# Nanobody recognition of fatty acid-binding protein 5

The target is fatty acid-binding protein 5.

Target sequence: MAIDAFLGKWCLISSEGFDEYMKELGVGMAMRKMGSMAKPDVYIIKDGDTITVKTESTFKTSQFSFKLGEKFEENTLDGRKTQTLVSLKDDGSLIQEQEWDGKKTIITRKLVDGQLVVECDMNGIKCVRVYQKA

Starting nanobody sequence: QVQLVESGGGMVQPGGSLRLSCAASGFTFSIIGMSWVRRAPGKGPEWVSTISSNGSLINYADSVKGRFTISRDNAKNTLYLQMNSLKPEDTALYYCAAAIFDEIKDHWGQGTQVTVSS

In silico complex, binder last:
Amino acid sequence: MAIDAFLGKWCLISSEGFDEYMKELGVGMAMRKMGSMAKPDVYIIKDGDTITVKTESTFKTSQFSFKLGEKFEENTLDGRKTQTLVSLKDDGSLIQEQEWDGKKTIITRKLVDGQLVVECDMNGIKCVRVYQKA
Amino acid sequence: QVQLVESGGGMVQPGGSLRLSCAASGFTFSIIGMSWVRRAPGKGPEWVSTISSNGSLINYADSVKGRFTISRDNAKNTLYLQMNSLKPEDTALYYCAAAIFDEIKDHWGQGTQVTVSS
């Protein structure tokens, strides 16, 4: 199952465009700078149909849980409350769509050569963060 | 309630040094990353430096790199900024800032004035 390939512990190894992406989201300067410095570990865990994404860093630990294809309310790390849908595409990509206050951002997770590539897009402002399997 | 109180500002000549302090209360300081931000006359806020909660990750703006050192003492709930080789362009109101998670807005102190002039 394609979702099973995402499971495990992932350690951040590179990040481009994250400050600009967060600024487009409306995140305050101090939070953006801390976020840009963070080198989080991400755990993706499955229990039955429920998937949990847990993020641990020296700044904060947070998590959210969902079922594929079912909308849920997400309290994001940066303080937004979104209506979120996570779906799995036929090409194996995991697509997270967040909507709030008439705005939308799309987070795409792909596996490339054993690495987790996370692409974020807000109004055409793009961010790419790459994680290595621990 | 969150409270941040900066101190240690003053007037110094170019090339001088100052050490700023920020006393924090109303939140668990030891688990929150902290920043220094400055606002020069007639200008918007400029990020100066950030330190992670345990001090393991530190970054500086290019304009202050090599001259300023950020540090923290979690036992005393205090953030510091050692400013050496001060220049007139460092003249600004200096704020410490806490980005408390689950809130969009940063928390800022009242600021402490640093004036570098002969």

All structures and binding effects described here are predicted rather than measured, and may be mistaken.

## Design 1: T50W

The CDR2 mutation T50W scores below the starting nanobody. The original threonine rests against M37, in a helical part of the target, whereas the tryptophan variant cannot be placed on the target with confidence. The indole may be too large for this position, though there are no reliable contacts to confirm it. The starting sequence remains the template, the best design so far and the one on which the next is built.

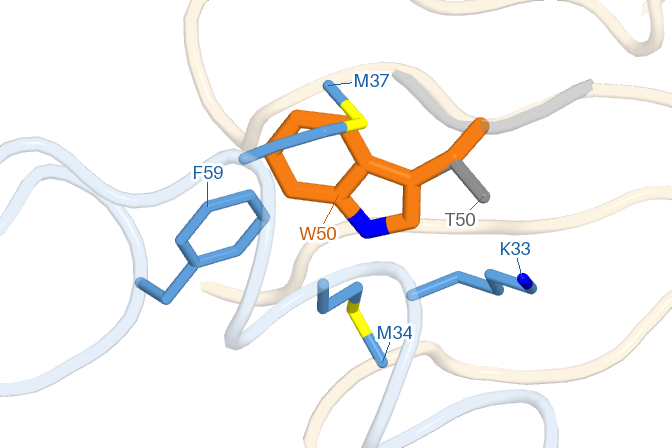
T50W, laid onto the earlier design's pose, with the old side chain in gray, the new one in orange and target residues K33, M34, M37 and F59 in blue. Dashes in these pictures mark polar contacts in a single prediction; the text goes by what most predictions agree on, which may be fewer bonds.

## Design 2: F101P

With F101P in CDR3, the design scores above the template. Phenylalanine touches target residues M31, F59, K60 and L77, and of these proline keeps only K60. The contacts alone therefore do not explain the gain. Because its ring restricts the backbone, proline may hold the loop in a shape that suits the site. F101P is carried forward.

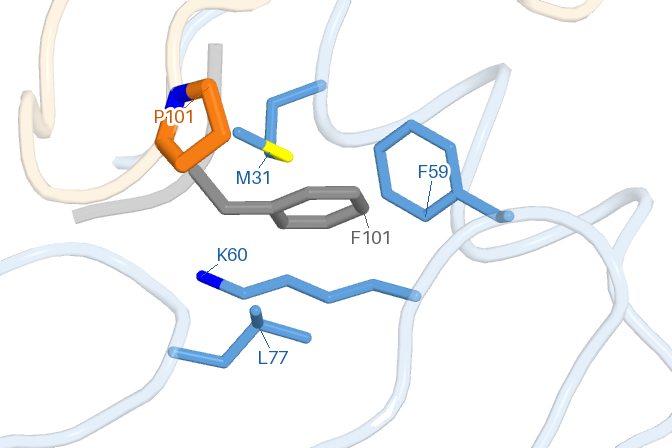
F101P beside target residues M31, F59, K60 and L77.

## Design 3: A98K

A98K, also in CDR3, scores far below the template. Alanine only grazes target A30, and with lysine no dependable binding mode emerges. A long, charged side chain may disturb the base of the loop, which would let a residue with little target contact matter a great deal. The template keeps A98.

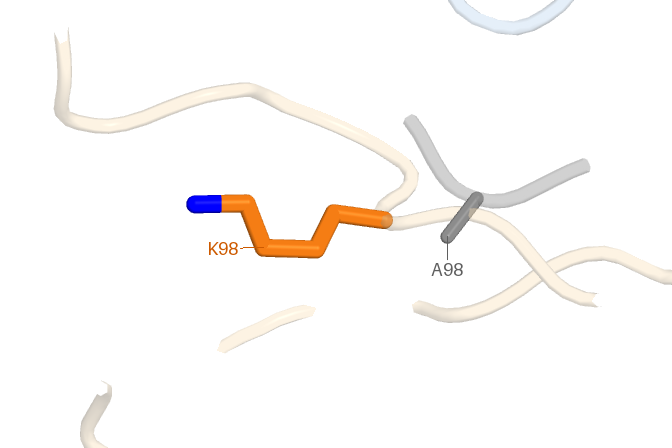
A98K, with no target residue near enough to be drawn.

## Design 4: I51F, A99F and D102V

Combining I51F in CDR2 with A99F and D102V in CDR3 puts the design far below the template. Beforehand, binder I51 just brushes target M34, and binder D102 makes only faint contact with target K60, T76, L77 and G79. Binder A99, however, sits directly against the target's helical A30 and M31.

The mutant's position on the target is uncertain. Crowding by a phenyl ring at position 99 is a plausible cause, but the effects of the three mutations cannot be separated. None is kept.

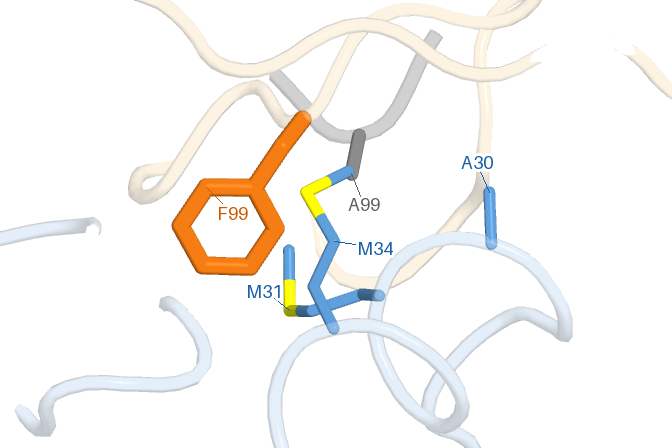
A99F beside target residues A30, M31 and M34.

## Design 5: S35M

S35M in CDR1 scores below the template. Serine scarcely reaches target A30, while methionine lies against both M29 and A30. Elsewhere, binder L57 gains contact with target M37. These added contacts do not account for the decline. One possibility is that fitting a long, flexible side chain here costs more than the contacts return. The mutation is dropped.

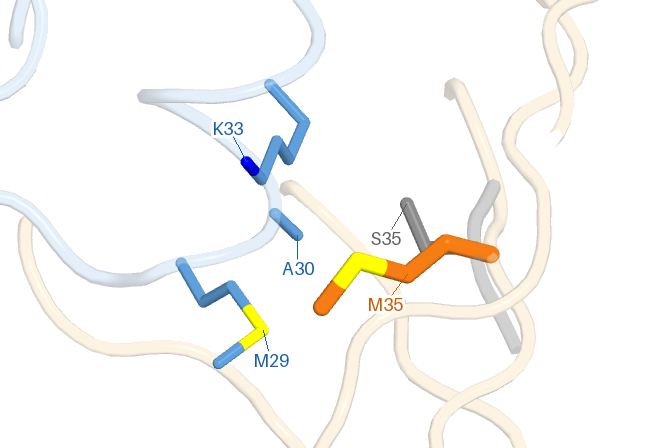
S35M beside target residues M29, A30 and K33.

## Design 6: S52I and D102G

The pair S52I and D102G scores above the template. In CDR2, a serine that hardly touches target M34 becomes an isoleucine that meets M34 and F59, a hydrophobic side chain against hydrophobic partners. In CDR3, the aspartate's glancing contacts give way to a hydrogen bond between the backbones of binder G102 and target L77. Binder L57 also settles against target M37.

Glycine may let the loop approach the target's backbone more closely, but either mutation could be responsible for the gain. Both enter the template.

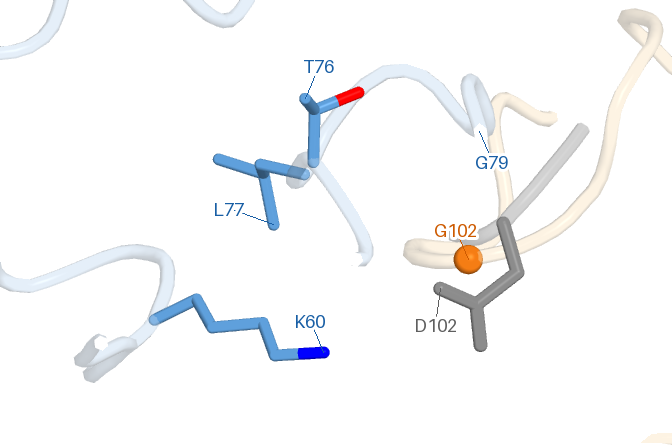
D102G beside target residues K60, T76, L77 and G79.

## Design 7: I32T

I32T in CDR1 scores about level with the template. Neither isoleucine nor threonine makes a lasting contact with the target, although the modelled interface shifts elsewhere. Binder S35 gains contact with target A30, and binder I104 with target V27 and R80. Meanwhile, binder P101 leaves target K60, and the backbone hydrogen bond from binder G102 to target L77 disappears. These gains and losses may roughly cancel. The template retains I32.

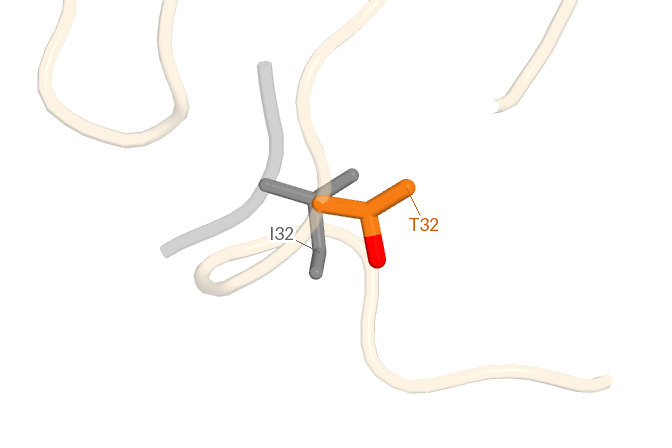
I32T, with no target residue close enough to appear.

## Design 8: G33W, T50V and P101W

A design carrying G33W, T50V and P101W, one mutation in each CDR, scores far below the template. In the template, binder G33 lightly touches target M34, binder T50 lies against target M34 and M37, and binder P101 meets target K60.

No trustworthy complex is predicted for the mutant. Two tryptophans add considerable bulk, while the threonine hydroxyl and the proline's backbone restraint are both lost. Any of these changes could contribute, and all three mutations are discarded.

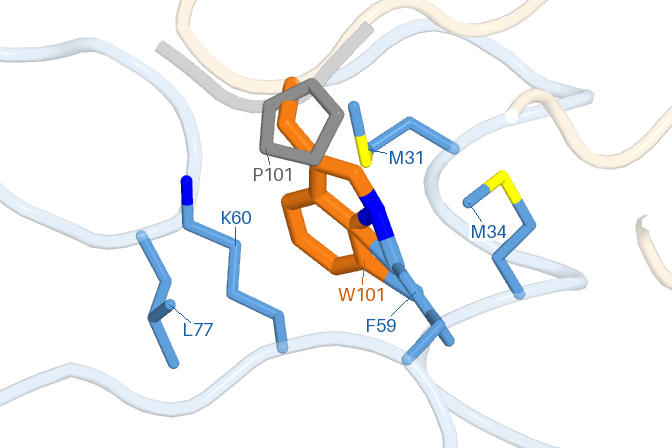
P101W beside target residues M31, M34, F59, K60 and L77.

## Design 9: I51L and A99W

Together, I51L and A99W score far below the template. Binder I51 has only marginal contact with target M34, while the methyl group of binder A99 fits against target A30 and M31. After mutation, the nanobody has no well-defined placement.

Leucine is a conservative replacement, so suspicion falls on tryptophan. As in design 4, an aromatic ring at position 99 may leave too little room for the target helix. Both designs also alter position 51, however, so this remains an inference. The template is unchanged.

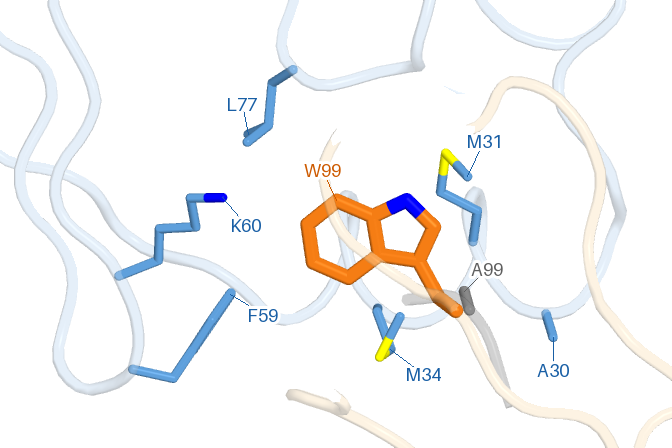
A99W beside target residues A30, M31, M34, F59, K60 and L77.

## Design 10: S35I, L57D and I58T

S35I in CDR1, joined by L57D and I58T in CDR2, lifts the design above the template. Isoleucine at position 35 turns serine's faint touch on target A30 into close contact with M29 and A30. Binder D57 rests against target M37 as leucine did, and binder position 58 still only skims that methionine. Binder I52 gains contact with it as well.

Methionine at position 35 reaches the same target residues in design 5 yet scores below its template, so reaching them is not enough. The shorter, branched isoleucine may fit better, or the benefit may come from the CDR2 mutations. All three are carried forward.

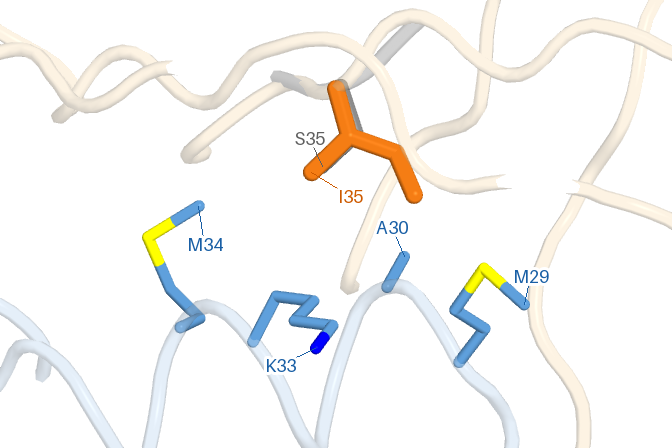
S35I beside target residues M29, A30, K33 and M34.

## Design 11: G102Y

G102Y scores above the template. Tyrosine preserves glycine's backbone hydrogen bond with target L77 and adds packing against target T76 and L77. The bond evidently does not require glycine. The gain probably comes from laying a broad side chain on the target where strand meets loop, without giving up the existing interaction. Y102 joins the template.

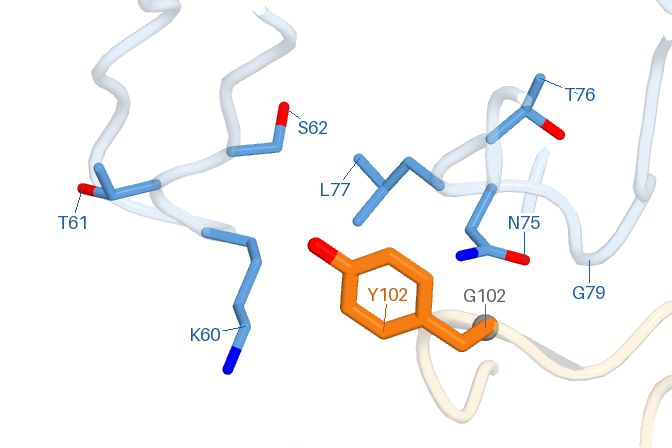
G102Y beside target residues K60, T61, S62, N75, T76, L77 and G79.

## Design 12: G33N

The CDR1 mutation G33N scores below the template. Asparagine presses against target M34, which glycine only brushes, and binder I52 picks up target F59. In exchange, binder T50 loses target M34, binder P101 loses target F59, and binder D106 loses its hydrogen bond to the backbone of target M31. A side chain at position 33 seems to win its own contact by displacing others. Glycine stays.

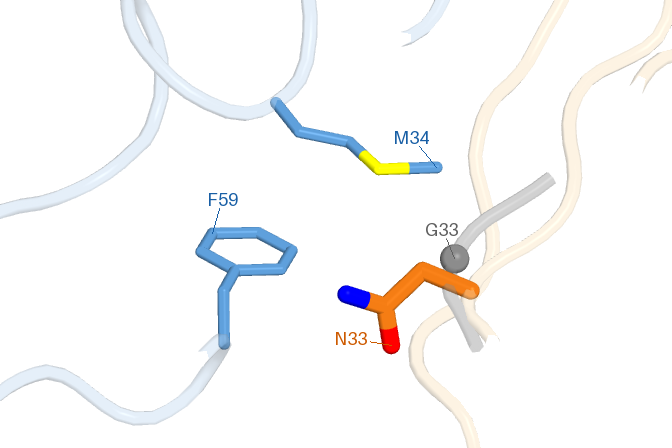
G33N beside target residues M34 and F59.

## Design 13: I51V

With I51V, the design scores about the same as the template. Valine, like isoleucine, is only at the edge of contact with target M34. Shortening this side chain by one carbon appears to matter little to the interface, and the template keeps I51.

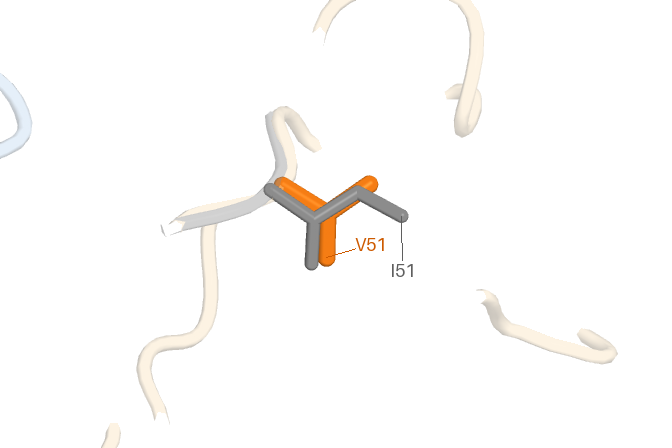
I51V, with no target residue within drawing range.

## Design 14: G33L and I52N

Pairing G33L with I52N gives a design that scores below the template. Leucine extends glycine's slight touch on target M34 into contact with M34 and F59, while binder position 52 trades target M37 for F59. Binder I35 gains target K33, and binder A99 gains target M34.

The losses repeat those of design 12: binder T50, P101 and D106 give up their interactions with target M34, F59 and M31, respectively. Seeing this with both a polar and a nonpolar residue at position 33 suggests that size is the difficulty, although I52N may also contribute. Neither mutation is kept.

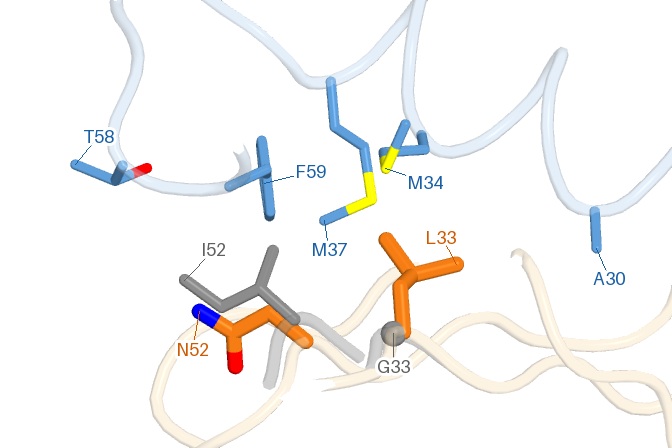
G33L and I52N beside target residues A30, M34, M37, T58 and F59.

## Design 15: T50Y, T58F and N59Y

The CDR2 mutations T50Y, T58F and N59Y together score far below the template. Binder Y50 keeps threonine's contacts with target M34 and M37 and adds target F59. Binder Y59 leans on target M37, which asparagine only grazes, while binder F58 loses threonine's light touch on it. Elsewhere, binder I35 gains target K33, and target F59 gains binder I52 but loses binder P101.

The contacts do not readily explain so large a drop. Three new aromatic rings may strain CDR2 or shift the way it meets the helix. The template stands.

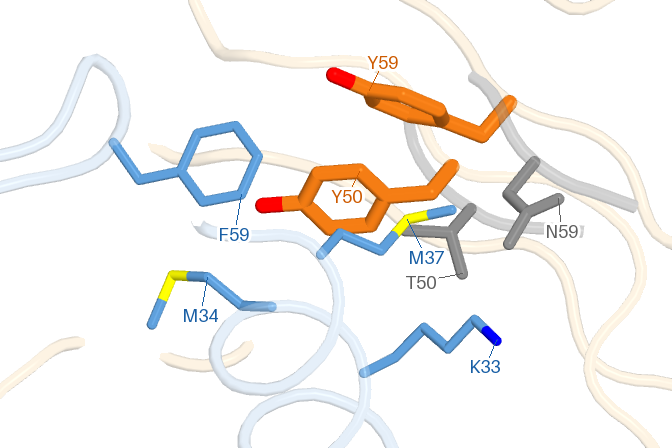
T50Y and N59Y beside target residues K33, M34, M37 and F59.

## Design 16: T50E

T50E scores below the template. Glutamate touches the same target residues as threonine, M34 and M37, so the difference probably lies in its chemistry. A carboxylate beside two methionines would give up some hydration with little in return, and no salt bridge to nearby target K33 appears. Its greater length may also count, since tryptophan here likewise scores below threonine. T50 is retained.

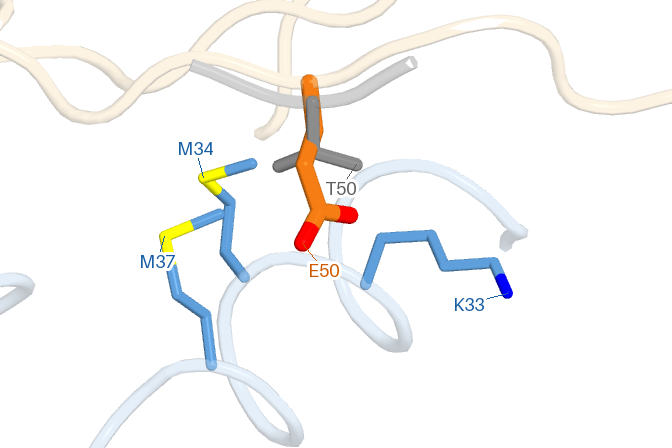
T50E beside target residues K33, M34 and M37.

## The final design: S35I, S52I, L57D, I58T, F101P and D102Y

Design 11 is the best overall. It scores far above the starting nanobody, and its interface is predicted with confidence.

Final sequence: QVQLVESGGGMVQPGGSLRLSCAASGFTFSIIGMIWVRRAPGKGPEWVSTIISNGSDTNYADSVKGRFTISRDNAKNTLYLQMNSLKPEDTALYYCAAAIPYEIKDHWGQGTQVTVSS

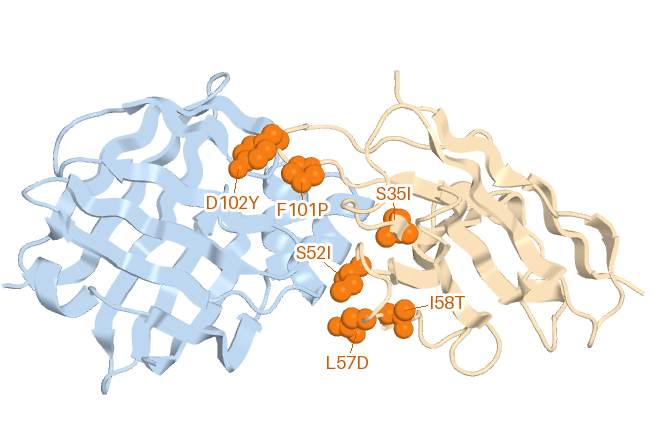
The whole final complex, with the target in pale blue, the binder in pale orange and the side chains that differ from the start as orange spheres.

## What the target wants from a binder

The predictions favor a largely nonpolar surface against the target's methionine-rich helical stretch. Binder I35 and the framework residues V37 and P45 gather around target M29, while framework W47 lies against target K33. Binder T50 meets target M34 and M37, with binder I52 and D57 also touching M37. Isoleucine is favored at positions 35 and 52, though each arrives alongside other mutations.

In CDR3, the favored arrangement places a small A99 against target A30 and M31, and uses D106 to hydrogen-bond to the backbone of target M29, A30 and M31. The same loop covers a second patch, with binder P101 against target F59, K60 and L77, binder Y102 against target T76 and L77, and binder I104 against target G79. Proline at 101 and tyrosine at 102, which keeps the backbone bond to target L77, have the clearest support, since each improves predicted binding as a single mutation.

The predictions disfavor replacing the binder's G33, putting large or charged residues at position 50, methionine at 35 or lysine at 98, and probably placing aromatic rings at 99. Added contact alone is a poor guide. The favored binder stays small where the helix comes close and adds surface where its backbone hydrogen bonds can be preserved.